Client: The site features an aspartate just past the end of a helix, on a phage tail assembly protein from Zooshikellaceae. How does this nanobody meet it?

The target, possibly a single domain: MSELITLNYPIERNGEVINEVTLRRPKTKDMKNIEKRGGGEISQSIHMIADLSGLDIKTIEELDAADFQRLNDVVAGFLDSTGDRSSKSA

The starting nanobody: QVQLQESGGGLVQPGGSLRLSCAASGFFLFRSRLNWVRQAPGEGREWVSSISLAGRTTYYADSVKGRFTIARDNVKNTLYLLMDSLKSDDTAVYYCARSDMFSDPDSLDMDSWGQGTQVTVSS

The two are predicted to dock like this:
């Protein structure tokens, strides 16, 4: 249920090289925790990724922007349902 | 400053095709849904289509279903609307917009809007 993401731009944190990030699937509790924290959308995304990866906030903040986008896309994928639905504007 | 920027509008004959693009500066965050909305002259805004950020879930207004296709290119971070079988009723300014994934798909409650691109369908 987790996804392994190999970073295009590895980072160094506390003397260790990080080449990859593993994200577990979010639970309802993770969504509740983000809502409870508040803050701006970027801050909420950083916190979600930190919670799902087990990495600290400062580590997530050191990611290349392109790798951060890729991690955001993976989280969105966990939350996405499959299908095509038609609806009318109300 | 985060901006959404549409392009690809123009004049086209009935039955023709057009592809709109929307580029973003910044990030589409994990809670994002991406949308196309249109506004004909003198009319209110009309929701057209939405796509989940991962691209697996799409929604279409009944008036465009079967004719329009929404897609996202994750590499280019660009949203597209492929419009086929265009009709005069499709004449409008087309906006891309970002909404929360937990809002109704056909809601006009958008938190970011582009500047719009004109599509004109006339003989």
């Amino acid at each position: 249920m987790s996804e392994l993401i190999t970073l295009n731009y590895p980072i160094e944190r506390n003397g260790e090289v990080i080449n990859e990030v593993t994200l577990r699937r979010p639970k309802t509790k993770d969504m509740k925790n983000i809502e409870k924290r508040g803050g701006g959308e970027i801050s909420q995304s950083i916190h979600m990724i930190a919670d799902l990866s087990g990495l600290d906030i400062k580590t997530i903040e050191e990611l290349d922007a392109a790798d951060f986008q890729r991690l955001n896309d993976v989280v969105a994928g966990f939350l996405d349902s499959t299908g095509d639905r038609s609806s009318k504007s109300a | 400053q985060v901006q959404l920027q549409e392009s690809g509008g123009g004049l086209v004959q009935p039955g023709g095709s057009l592809r709109l693009s929307c580029a973003a500066s910044g990030f589409f965050l994990f809670r994002s849904r991406l949308n196309w909305v249109r506004q004909a002259p003198g009319e209110g805004r009309e929701w057209v289509s939405s796509i989940s950020l991962a691209g697996r879930t799409t929604y279409y207004a009944d008036s465009v279903k079967g004719r329009f296709t929404i897609a996202r290119d994750n590499v280019k971070n660009t949203l597209y609307l492929l419009m086929d079988s265009l009709k005069s009723d499709d004449t409008a300014v087309y906006y891309c917009a970002r909404s929360d994934m937990f809002s109704d798909p056909d809601s006009l409650d958008m938190d970011s809007w582009g500047q719009g691109t004109q599509v004109t369908v006339s003989s």

Consultant: Its CDR2 loop surrounds that aspartate, target D80, with hydrogen bonds, while CDR1 lies against the neighbouring helices. Numbering is sequential along each chain, not by an antibody scheme. All structures and binding effects here are computed, not measured. Each trial alters the incumbent, the best nanobody so far.

Client: The first trial is G55H+D106V. Binder G55 only grazes target D80, and binder D106 grazes target A90. What happens?

Consultant: The pair is predicted to bind more weakly, with no reliable pose. The loop may need glycine's small size or backbone freedom, but either change could be responsible.

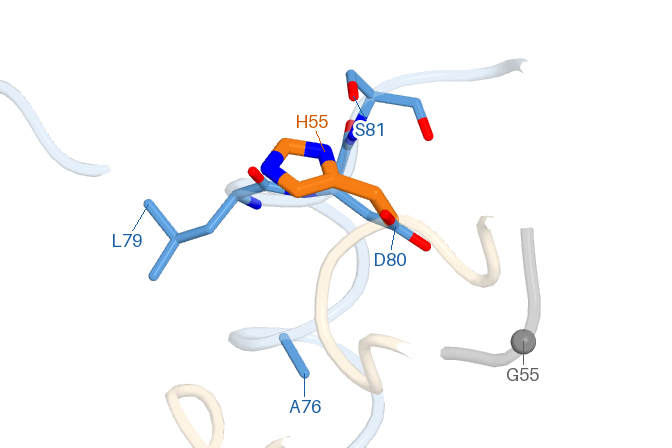
G55H laid onto the earlier pose near target L79, D80 and S81, with the old side chain gray, the new one orange and target residues blue. Here and below, any dashes link polar atoms that lie close in one sampled model; the discussion ignores those that don't recur across predictions.

Client: What about S52D+A54I? Binder S52 hydrogen-bonds to target D80, and binder A54 rests against it.

Consultant: It is inferior by the score, and its placement is uncertain. Repulsion between the new aspartate and target D80 is plausible, as is crowding by isoleucine.

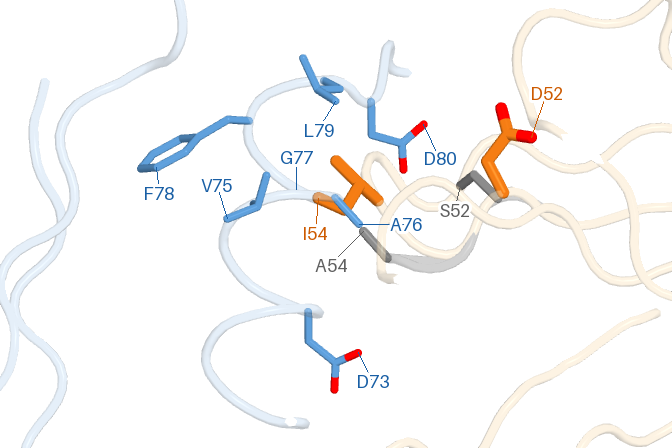
S52D+A54I laid onto the earlier pose, beside target A76, G77 and D80.

Client: Binder T57 also hydrogen-bonds to target D80. How does T57I fare?

Consultant: Predicted binding is about the same, so threonine stays. Isoleucine lies against target D80, S81 and R85, while binder A54 loses touch with D80. The new packing may offset the missing hydrogen bond.

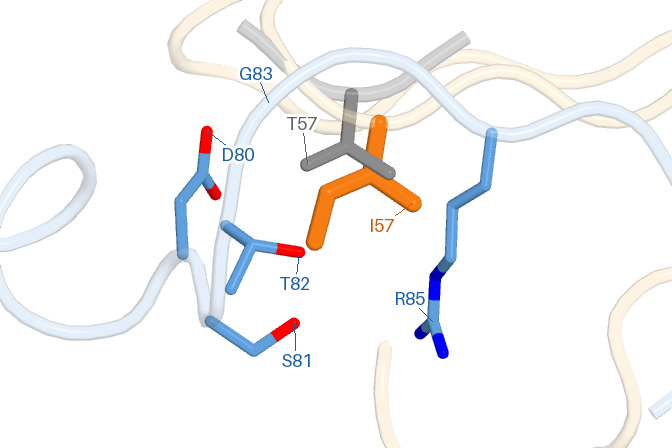
T57I with target D80, S81 and R85.

Client: Binder F30 sits among target S45, M48, V75, A76 and L79, its backbone bonded to target N72. What does F30L do?

Consultant: It is predicted to destabilize the complex, and no dependable pose emerges. Leucine is still hydrophobic, but probably fills this largely nonpolar pocket less fully than a broad, flat ring.

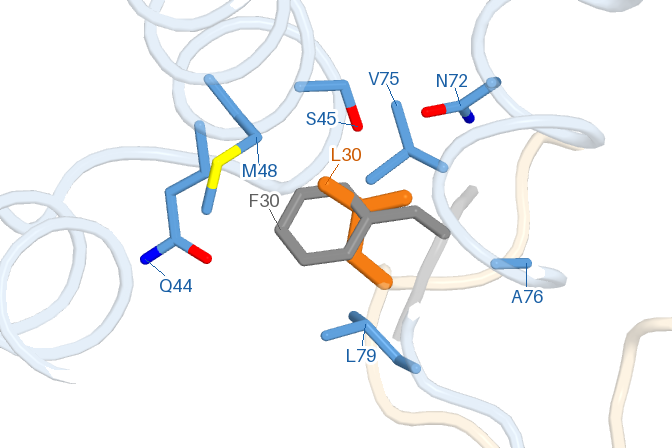
F30L among target S45, M48, V75, A76 and L79.

Client: And L29H, where the leucine touches target E41 and I42?

Consultant: That variant is predicted to bind more tightly and becomes the incumbent. Histidine stays against target E41 and hydrogen-bonds to target Q44. Binder F27 gains target I42 and S45, though binder F102 loses target M31. A compact polar ring seems to suit this polar edge of the site.

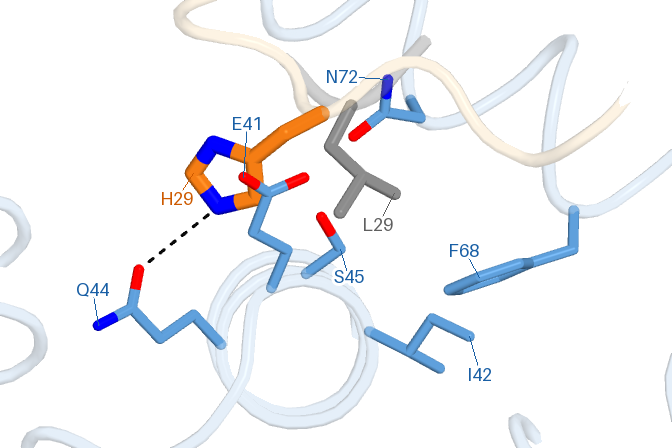
L29H beside target E41, I42 and Q44.

Client: Binder F28 hydrogen-bonds to target Q69 and N72 through its backbone. What comes of F28L?

Consultant: It is superior by the score and is carried forward. Both backbone bonds persist, and binder F30 now also presses against target N72. Leucine makes no new contact itself, so the benefit may lie in how the loop settles.

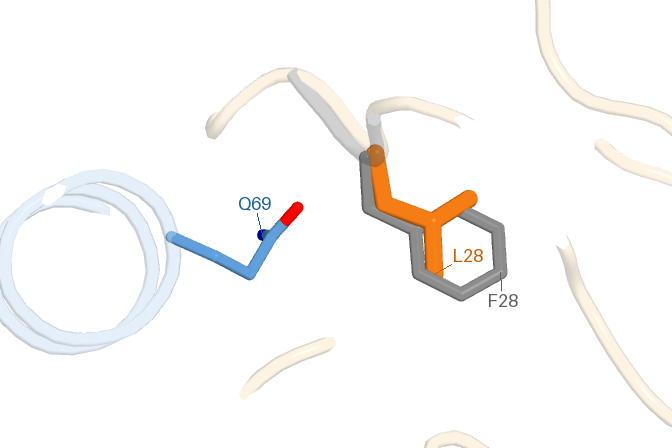
F28L next to target Q69.

Client: Binder F27 now contacts target E41, I42, S45, F68, Q69 and N72. How does F27Q compare?

Consultant: It is predicted to bind far more weakly. Glutamine keeps only target I42 and F68, and a new salt bridge between binder R31 and target E35 does not compensate. The phenyl ring probably spans these helices better than a flexible amide.

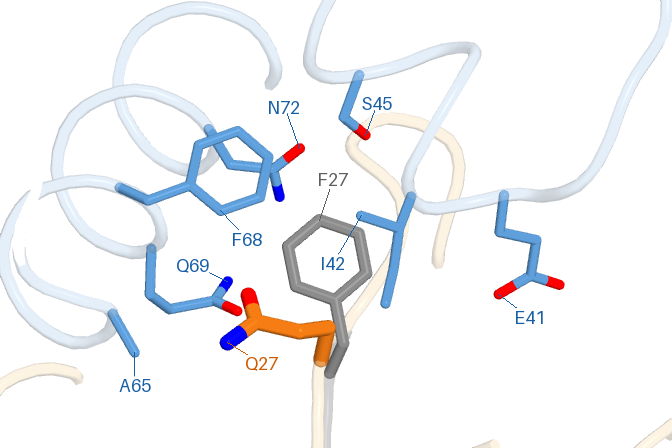
F27Q with target I42, S45, F68, Q69 and N72.

Client: Binder L28 holds target Q69 and N72 by its backbone. What about L28G?

Consultant: The change is predicted to destabilize the complex. The bond to target Q69 goes, along with binder F30's packing against target N72. Glycine may make the loop too flexible: a side chain can matter even where the backbone makes the contacts.

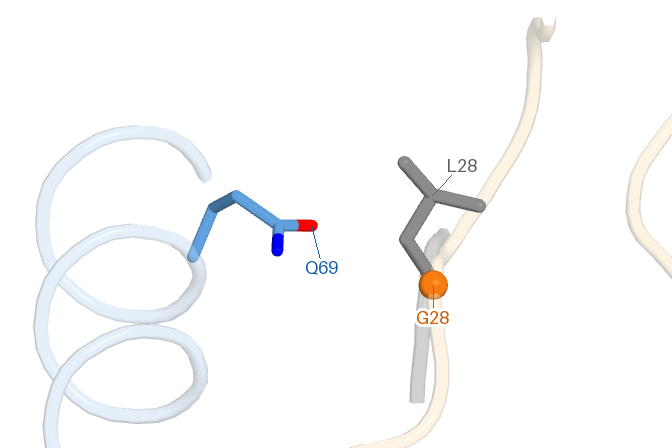
L28G next to target Q69.

Client: F27Y+G55L alters both the ring lying across target I42, F68 and their neighbours and the glycine skimming target D80. The result?

Consultant: It is far inferior by the score, with no trustworthy pose. Tyrosine's hydroxyl may be hard to accommodate, or leucine may strain CDR2. Both trials that replace binder G55 fare worse, but neither isolates it.

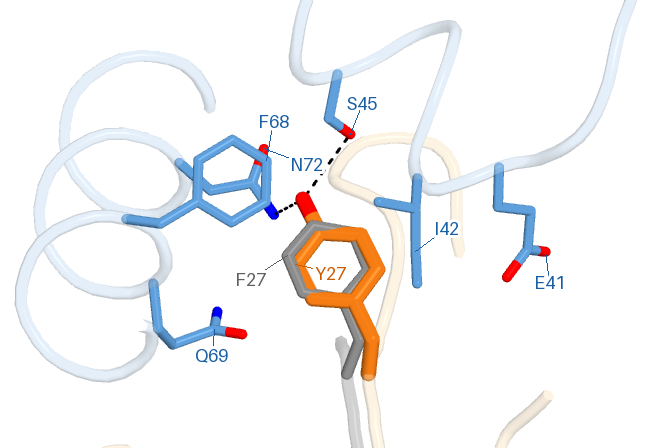
F27Y among target I42, S45, F68 and N72.

Client: Binder S107 has no lasting contact with the target. What does S107D do?

Consultant: Predicted binding is essentially unchanged, and the incumbent stands. Aspartate finds no steady partner either. Binder D62 and P105 reach target S89 and K88 respectively, but these contacts near the chain's end apparently add little.

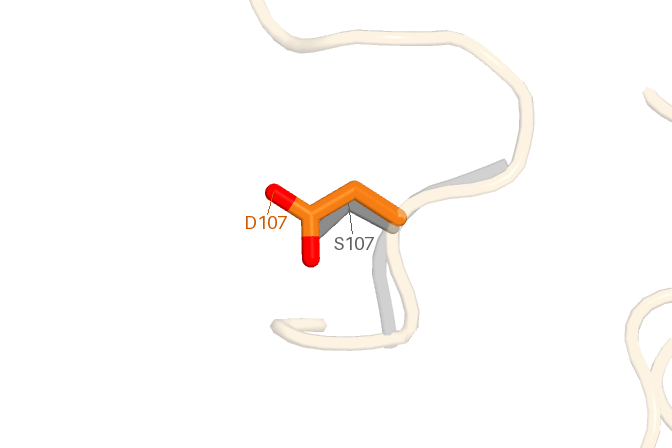
S107D, with no target residue near enough to draw.

Client: In T57R+R98Q, the threonine hydrogen-bonds to target D80 and the old arginine forms a salt bridge with target E41. How does that go?

Consultant: Together they are predicted to destabilize the complex greatly. Binder R57 forms a salt bridge with target D80 and touches target S81, while binder Q98 has no steady partner. Losing the E41 bridge is a plausible cost, though R57 could contribute.

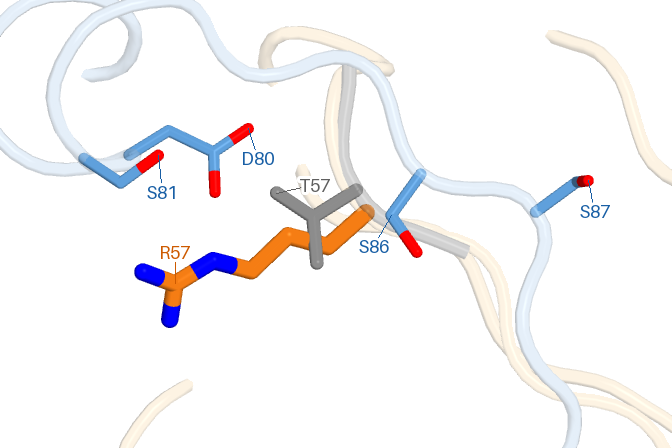
T57R near target D80 and S81.

Client: What of H29R+F30R? The histidine meets target E41 and Q44, and the phenylalanine occupies the pocket around target M48 and V75.

Consultant: This pair is predicted to bind much more weakly and cannot be placed with confidence. Burying a charge in that pocket is probably costly, but the two effects are not separated here.

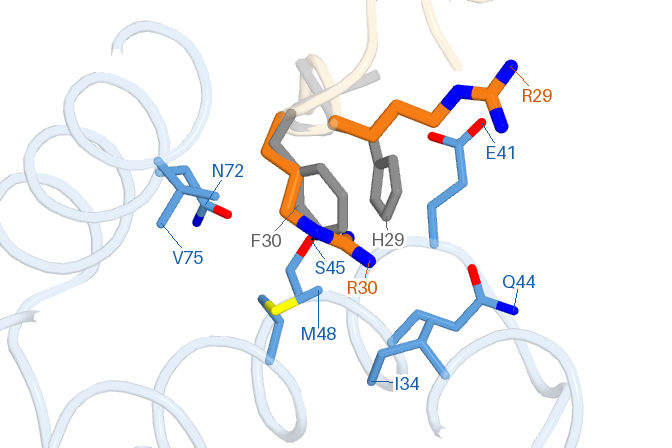
H29R+F30R with target E41, Q44, M48 and V75.

Client: Neither binder R31 nor binder D111 steadily touches the target in the incumbent. What happens with R31Y+D111L?

Consultant: The pair is predicted to stabilize the complex, and both changes are kept. Tyrosine settles against target M31 and L79, probably extending the hydrophobic contact beside binder F30. Binder L111 has no steady contact, though this trial alone cannot divide the credit.

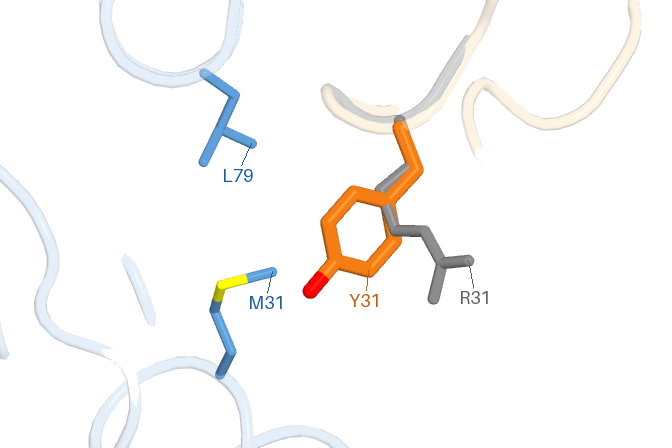
R31Y with target M31 and L79.

Client: And H29R alone, replacing the histidine that touches target E41 and bonds to target Q44?

Consultant: By the score it is far inferior. Arginine keeps those contacts and even adds a salt bridge to target E41. However, binder Y31 leaves target M31 and L79 for target Q44, and binder L28 loses its bond to target Q69. The longer side chain seems to gain its charge pair by disturbing the loop.

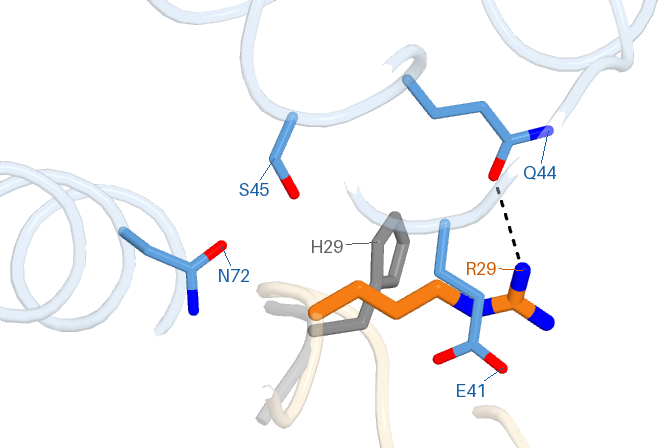
H29R beside target E41 and Q44.

Client: Y31R puts arginine back where tyrosine lies against target M31 and L79. What follows?

Consultant: The reversal is predicted to bind more weakly. Arginine merely brushes target E35. Because binder L111 stays in place, this isolates a benefit from tyrosine, likely its nonpolar packing.

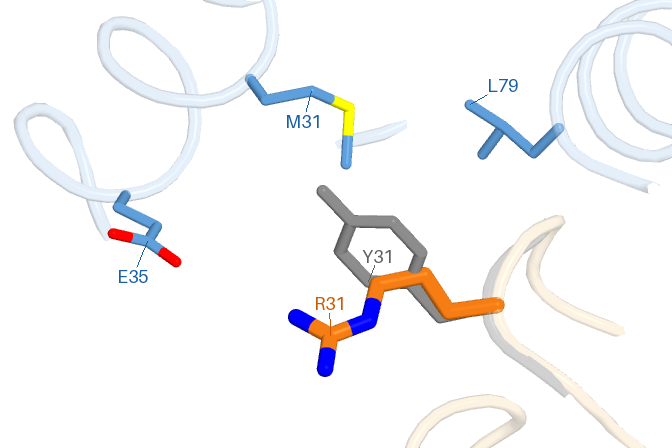
Y31R with target M31, E35 and L79.

Client: How about F30T, at the ring contacting target S45, M48, N72, V75, A76 and L79?

Consultant: It is predicted to destabilize the complex severely, leaving no reliable pose. Threonine is small and partly polar, so, as with leucine, poor filling of the pocket is the likely cause.

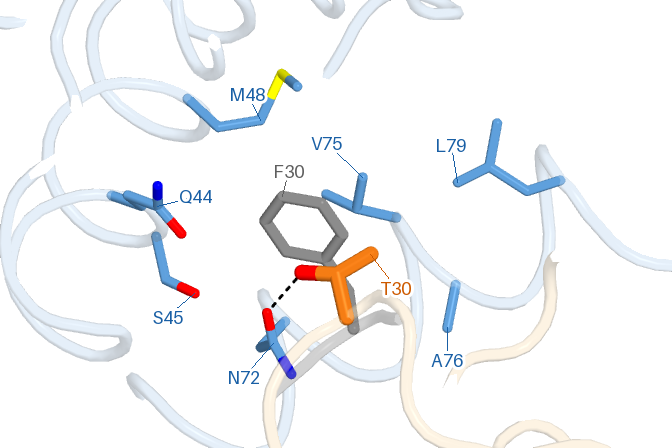
F30T among target M48, N72, V75, A76 and L79.

Client: H29S+T57S replaces the histidine at target E41 and Q44 and the threonine bonded to target D80. How does it compare?

Consultant: It is predicted to bind far more weakly. Binder S29 hydrogen-bonds to target E41, and binder S57 to target D80 and the backbone of S81. Yet binder Y31 again trades target M31 and L79 for Q44. That lost packing may outweigh the new bonds, though neither change is tested alone.

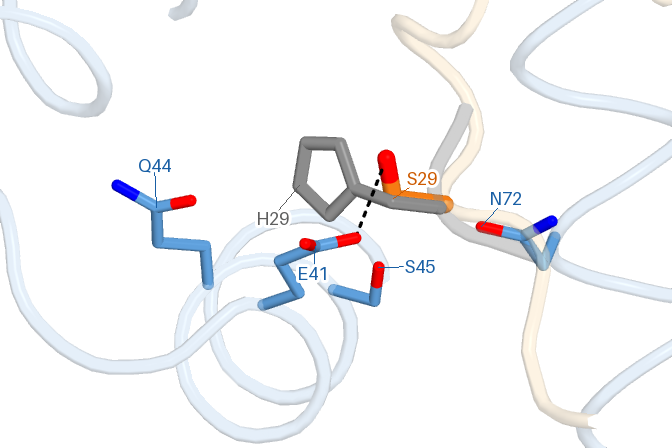
H29S beside target E41 and Q44.

Client: And H29L+Y31N, with the histidine at target E41 and Q44 and the tyrosine on target M31 and L79?

Consultant: That is greatly inferior by the score. Leucine touches target E41, Q44 and S45 without a hydrogen bond, asparagine has no steady contact, and binder L28 loses its bond to target Q69. Given the earlier trials at these positions, both changes probably contribute.

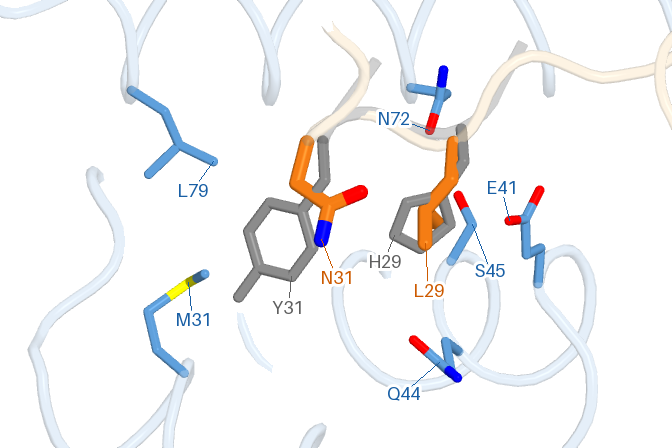
H29L+Y31N with target M31, E41, Q44 and L79.

Client: Which design is best overall?

Consultant: The one carrying F28L+L29H+R31Y+D111L. It is predicted to bind far more tightly than the start, with moderate confidence in the modelled interface.

Its sequence: QVQLQESGGGLVQPGGSLRLSCAASGFLHFYSRLNWVRQAPGEGREWVSSISLAGRTTYYADSVKGRFTIARDNVKNTLYLLMDSLKSDDTAVYYCARSDMFSDPDSLDMLSWGQGTQVTVSS

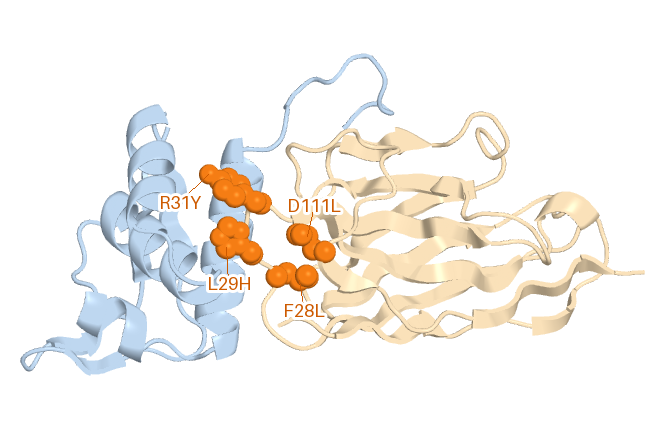
The whole final complex, with the target pale blue, the binder pale orange and side chains that differ from the start as orange spheres.

Client: So what does this target want from a binder?

Consultant: The predictions favor aromatic rings in CDR1 laid against its helices: binder F27 across target I42 and F68, binder F30 in the pocket of target M48, V75, A76 and L79, and binder Y31 on target M31 and L79. Between them, they favor leucine at binder position 28, with its backbone bonded to target Q69 and N72, and histidine at 29, facing target E41 and Q44.

Around that core, the best design keeps binder S52, R56 and T57 bonded to target D80, and binder R98 paired with target E41. Support for these is less direct, and position 57 tolerates isoleucine.

The predictions argue against smaller or polar replacements for the two phenylalanines, glycine at 28, arginine at 29 or 31 and, more tentatively, an acid beside target D80. They also disfavor gaining a salt bridge or hydrogen bond at the expense of the aromatic packing next to it.